# Mutating a nanobody against a Salmonella DUF4376 protein

The target is a DUF4376 domain-containing protein from Salmonella enterica.

Target sequence: EIFADLKSGKYGEVKPFTVTPEMLTAAKAAKRAQINAWRDAQENGRTTCTYNGNTYDADKQSKYRLDDVIEAGGLPDGVKWTDARNNDIALSLSDLKALKKIMVVAMAIQGGKIHERQRRMKEDVDAMTDYKTVQNYIVGWGNTNGNG

Starting nanobody, numbered sequentially rather than by an antibody scheme: EVQLLESGGGLVQPGGSLRLSCAASGRTLGIFDIGWFRQAPGKGREFVATISWRGDSTYYGDSVKGRFTISRDNSKNTAYLQMNSLRAEDTAVYYCAALQPMSKRTPNPSKYGYWGQGTQVTVSS

Predicted structure:
């Protein structure tokens, strides 16, 4: 067996540490798992959008709450919507519907960026042939702002 | 417009139980996180409990934790406060209130957009 041959020193001289194909494969699998964890964190992270000069959270929880308020026919008199900077803003039903459109677009754009980035990172890692290069590959947005 | 109406208050002996109700009219409670507050004579409003709009998360003031349970039934447009092991210091007017959407749940009454008129709870030894 090849394992026994390696133990016996059949290949001659003592060599410095040598990376096996199995170690490279495992390093790639570990890096892909790291990229998946990064993707999941970005998909649950903060996204914002702007409407009429105010900044609003544009995440799944905000969208779900906004959908329920629109379904209910809007905010009751005197009830306000708290924006991303903790300001309480009076929003009509028309405002809420406009905010939803902007929020959905912002979420879709960010989702597309996250998907493209994680795909590129996986392609980079998959194409690598050097164990240390895989281990040292930095998961993230790289030289771009990920909120971009 | 939303109107909140508390009920279920009354006179009870120490160690007794009461269940308060907060019924909404005009609009559904299902879009609001709901809080209960109380005010004893000569004191400011004290935070009692809050429940998320879907009913899946609760938070209690330290003085009532373990004794009071907040719940809601959105199909009946009502929130509840079950009060067990009542003590003399629980004597107060109890108010339900609706939190403004997307505000973080908070003991700060200034973030609550609608308030009921209150129901008296008296615990007398």

All structures and binding outcomes here are computed predictions, not measurements.

## 1. I31F and S103M

Binder I31 in CDR1 rests against target V69 and P76, while binder S103 in CDR3 grazes target T82. Is the I31F/S103M mutant predicted to bind more or less avidly than the start?

Result: Far less avidly. No reliable complex emerges, so the start remains the running best. Either larger side chain might crowd the interface.

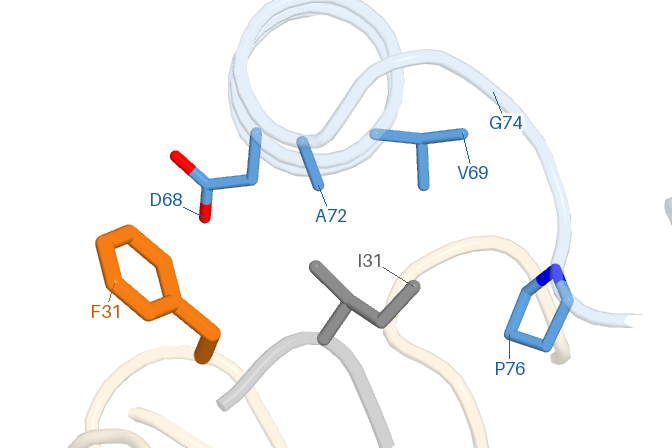
I31F beside target V69 and P76, with the old side chain gray, the new one orange and target residues blue. Dashes in these pictures mark polar contacts in a single prediction; the discussion ignores those that don't recur across predictions.

## 2. S103N

Binder S103 only brushes target T82. Would S103N hurt how the binder sticks?

Result: Yes, it is predicted to hurt badly, leaving no convincing placement. Since both mutants that enlarge this serine fare poorly, room here may be limited.

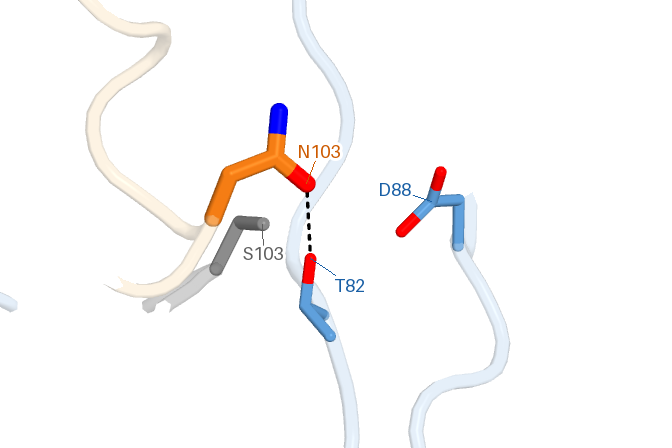
S103N near target T82 and D88.

## 3. I31Q and W53Y

Binder I31 touches target V69 and P76, and binder W53 in CDR2 lies against target Y64 and R65. Do I31Q and W53Y together disrupt association?

Result: Yes, predicted association is severely disrupted, with no dependable bound arrangement. Polar glutamine may suit the nonpolar patch poorly, but either mutation could be responsible.

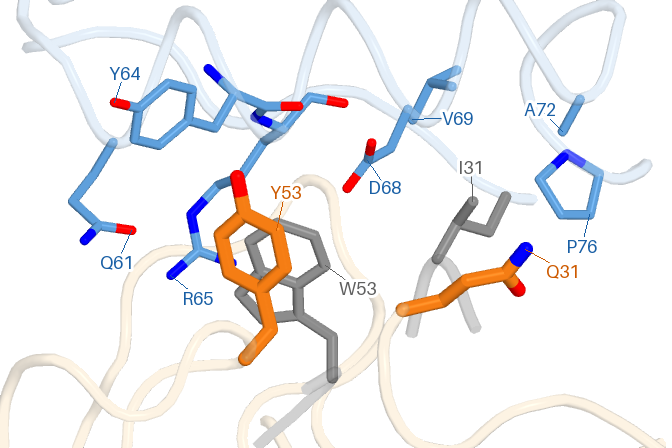
I31Q and W53Y with target Y64, R65, V69 and P76.

## 4. F32S

Binder F32 in CDR1 leans on target V79. Does F32S hurt binding?

Result: Yes, modelled binding suffers greatly, and the nanobody's position becomes uncertain. A small, polar serine probably cannot replace the ring's hydrophobic surface.

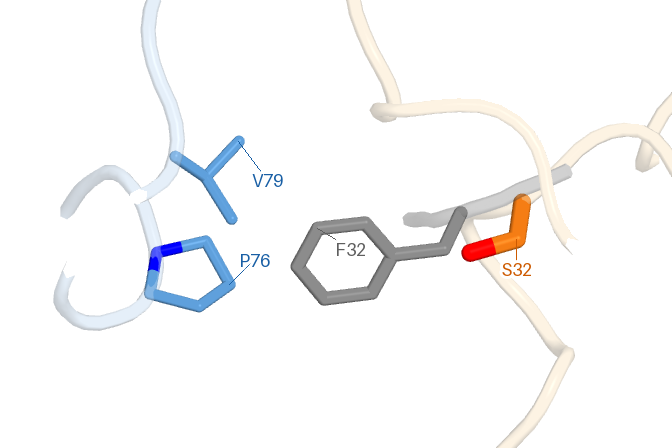
F32S beside target P76 and V79.

## 5. W53S

Binder W53 lays its large ring against target Y64 and R65. Is W53S tolerated without loss of affinity?

Result: Yes, and predicted affinity even improves, making this the running best. Serine keeps contact with target R65 and adds a hydrogen bond to it. A smaller residue may fit more easily beside this helix.

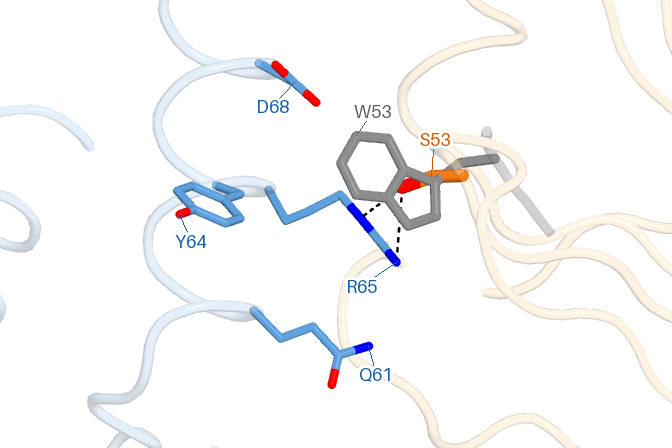
W53S with target Y64, R65 and D68.

## 6. Q100N

Binder Q100 in CDR3 sits against target K80 and hydrogen-bonds to its backbone. Is Q100N good or bad for binding?

Result: Neither, by prediction, so it is not kept. The shorter amide preserves both interactions. Elsewhere, gains and losses appear to cancel: for example, binder R27 gains a hydrogen bond to the target G74 backbone, while binder T28 and I31 leave target P76.

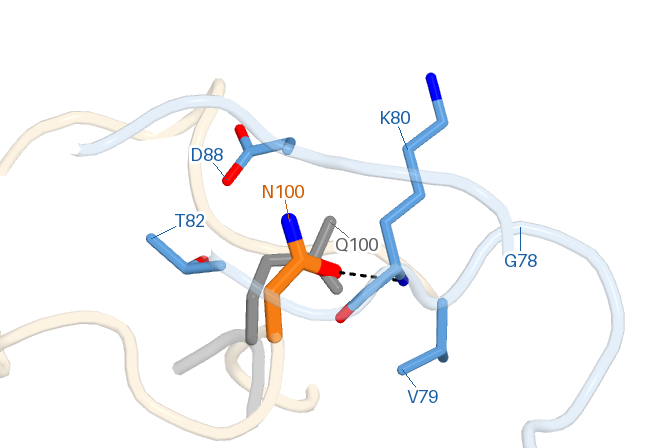
Q100N beside target V79, K80 and T82.

## 7. Q100N and R105K

Binder Q100 holds the target K80 backbone, while binder R105, also in CDR3, has no lasting target contact. Does the Q100N/R105K mutant bind more or less avidly than the running best?

Result: More avidly in the prediction, and both mutations join W53S in the running best. Binder N100 keeps the backbone bond, binder R27 engages target G74 and P76, and binder I31 shifts from target P76 to D68. Q100N alone is neutral, so R105K makes the difference in this pairing. The lysine has no stable target partner either, so its effect is presumably indirect.

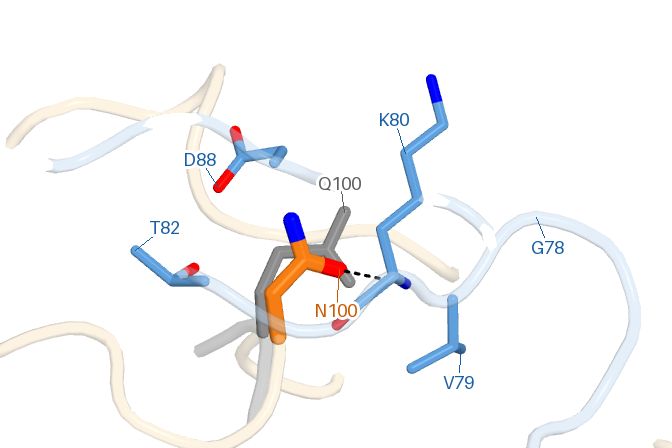
Q100N with target G78, V79 and K80.

## 8. G113T

Binder G113 in CDR3 skims target G78 and V79. Would G113T hurt how the binder sticks?

Result: Yes, it is predicted to hurt, and glycine stays. Threonine settles against target V79, and gains elsewhere include a salt bridge from binder K104 to target D57. However, binder N100 loses its hydrogen bond to the target K80 backbone, which may outweigh these additions.

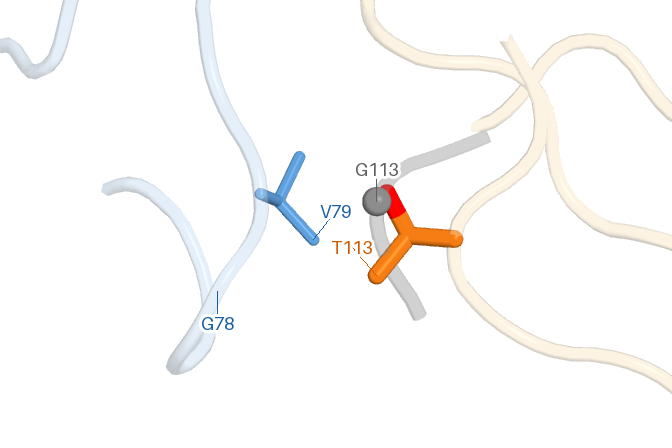
G113T beside target G78 and V79.

## 9. N100L

Binder N100 touches target K80 and bonds to its backbone. Does N100L disrupt association?

Result: Yes, computed association is badly disrupted, with no trustworthy complex. Leucine is similar in size but lacks the amide that asparagine and glutamine share, suggesting that hydrogen bonding matters here.

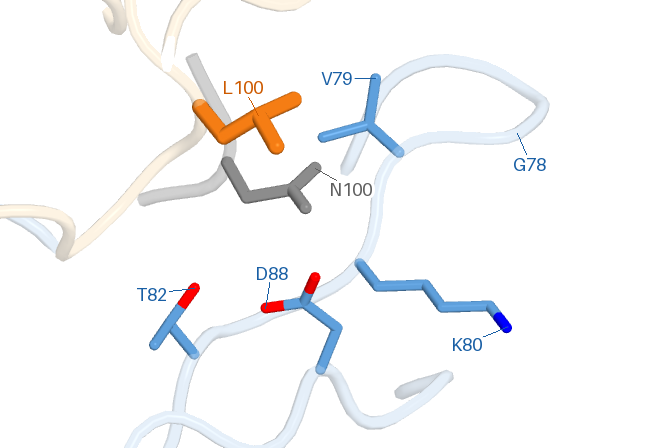
N100L near target V79, K80 and T82.

## 10. F32G

In the running best, binder F32 rests on target P76. Does F32G hurt binding?

Result: Yes, it is expected to hurt greatly, and no clear binding mode remains. As with serine, losing the ring probably removes hydrophobic support. Glycine may also loosen CDR1.

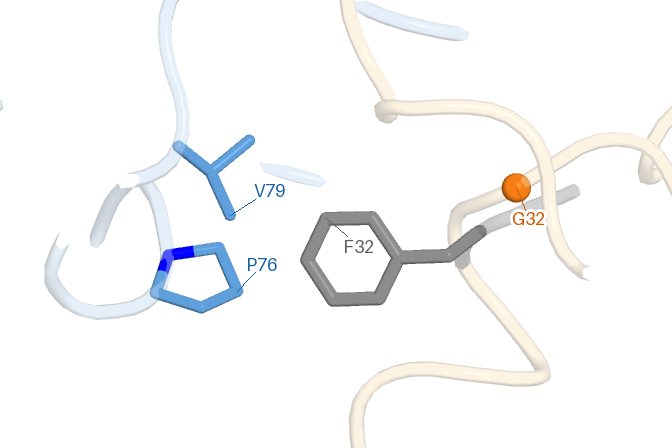
F32G with target P76 and V79.

## 11. M102E

Binder M102 in CDR3 nestles between target helix residues S62 and R65 and target strand residues W81 and T82. Is M102E tolerated without loss of affinity?

Result: No, predicted affinity falls sharply, and the binder cannot be placed reliably. Despite the nearby arginine, burying a charge in place of methionine is probably too costly.

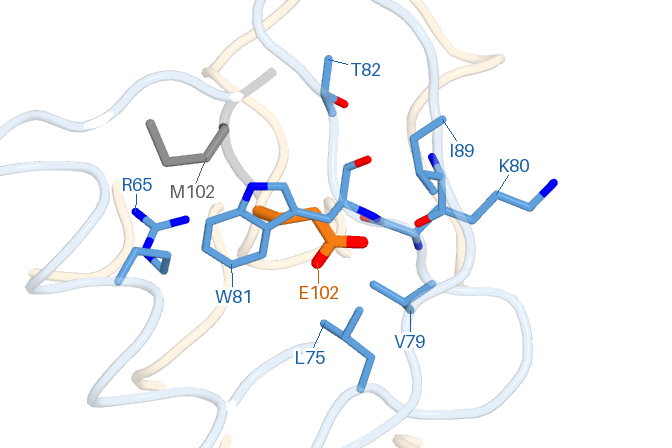
M102E laid onto the earlier design's pose, with target R65, W81 and T82.

## 12. P101Q

Binder P101 in CDR3 contacts target R65, L75, V79 and W81, and its backbone hydrogen-bonds to that of target T82. Is P101Q good or bad for binding?

Result: Very bad, by prediction, with no credible docking. Proline likely both fills this largely hydrophobic site and shapes the backbone for pairing, jobs ill-suited to flexible, polar glutamine.

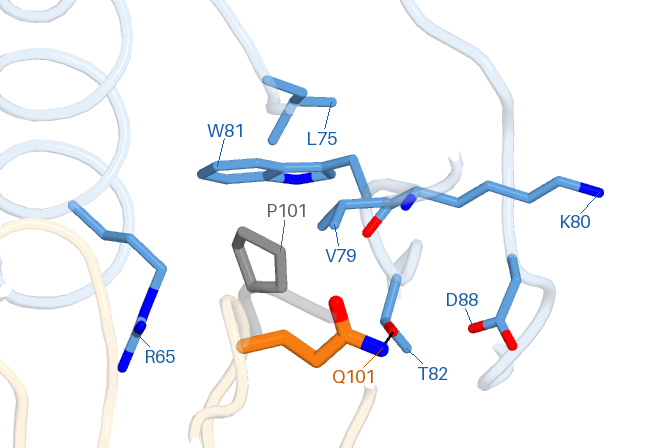
P101Q among target L75, V79, W81 and T82.

## 13. D33E

Binder D33 in CDR1 forms a salt bridge with target R65. Does the D33E mutant bind more or less avidly than the running best?

Result: Far less avidly, as modelled, and the complex is poorly defined. The charge is unchanged, so the salt bridge may depend on aspartate's shorter reach.

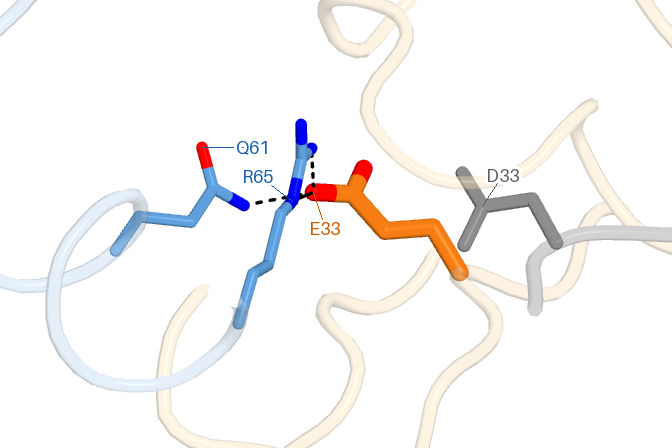
D33E beside target Q61 and R65.

## 14. I31V and S53G

Binder I31 touches target D68 and V69, while binder S53 hydrogen-bonds to target R65. Would I31V with S53G hurt how the binder sticks?

Result: No, little effect is predicted, and the pair is not kept. Valine retains only target D68, and glycine makes no consistent contact. Unless the mutations offset each other, smallness at binder position 53 may matter more than the hydrogen bond.

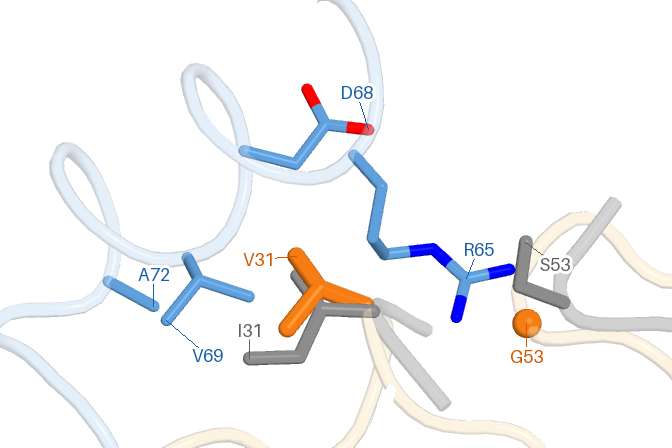
I31V and S53G with target R65, D68 and V69.

## 15. S53R

Binder S53 is a hydrogen-bond partner of target R65. Does S53R disrupt association?

Result: Yes, predicted association is heavily disrupted, leaving no well-supported arrangement. The mutation probably brings both bulk and a repelling positive charge up against target R65.

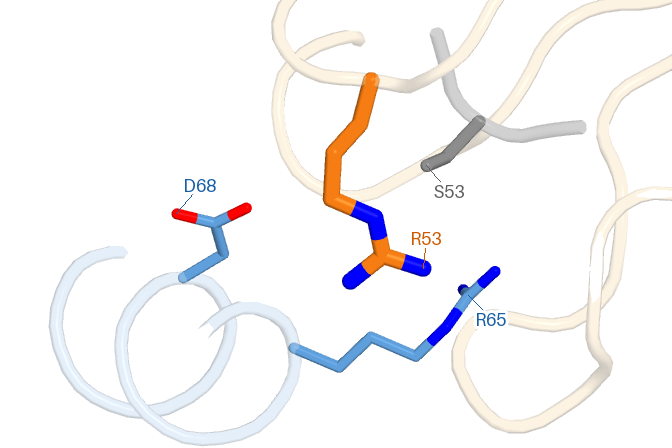
S53R near target R65 and D68.

## 16. Y114L

Binder Y114, at the end of CDR3, makes only glancing contact with target D77 and V79. Does Y114L hurt binding?

Result: No, it is predicted to help, and the mutant becomes the running best. Leucine touches the same residues just as lightly, so the contacts do not explain the gain.

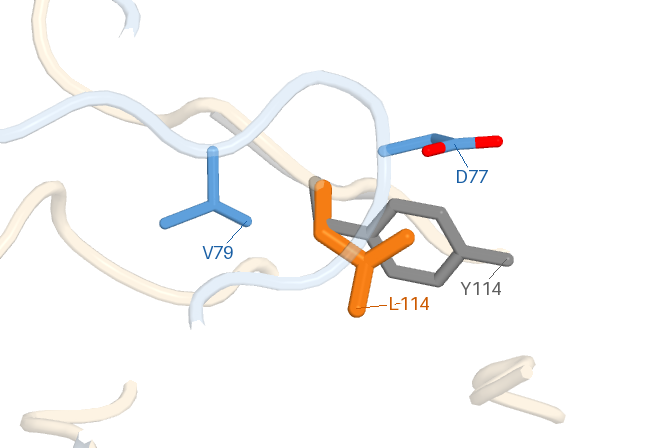
Y114L beside target D77 and V79.

## What does this target want from a binder?

The overall best carries W53S, Q100N, R105K and Y114L. It is predicted to bind far better than the start, though confidence in its interface is only moderate.

Final sequence: EVQLLESGGGLVQPGGSLRLSCAASGRTLGIFDIGWFRQAPGKGREFVATISSRGDSTYYGDSVKGRFTISRDNSKNTAYLQMNSLRAEDTAVYYCAALNPMSKKTPNPSKYGLWGQGTQVTVSS

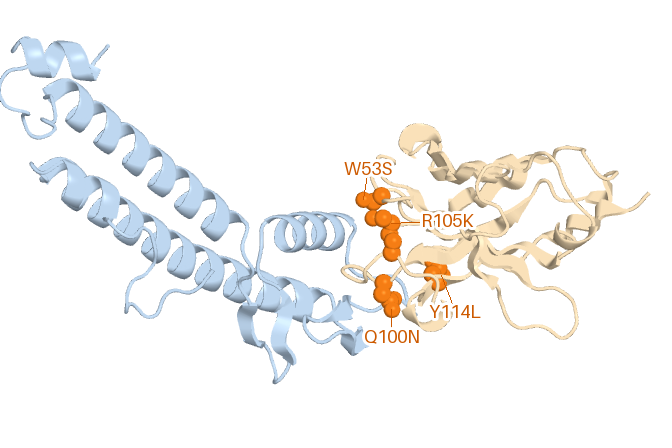
The whole final complex, with the target pale blue, the binder pale orange and side chains that differ from the start as orange spheres.

The predictions favor a CDR3 anchored along target K80 to T82, with an amide at binder position 100, proline at 101 and uncharged methionine at 102. In CDR1 they favor an aromatic ring at 32 against target P76 and aspartate at 33 paired with target R65. A branched hydrophobic residue appears to suit binder position 31, and a small residue suits 53. At the binder's periphery, lysine at 105 and leucine at 114 are preferred, for unclear reasons.

On the binder, the predictions argue against stripping the ring from 32, lengthening the acid at 33, placing arginine at 53, removing the amide at 100, making 101 polar or 102 charged, and enlarging S103 or G113.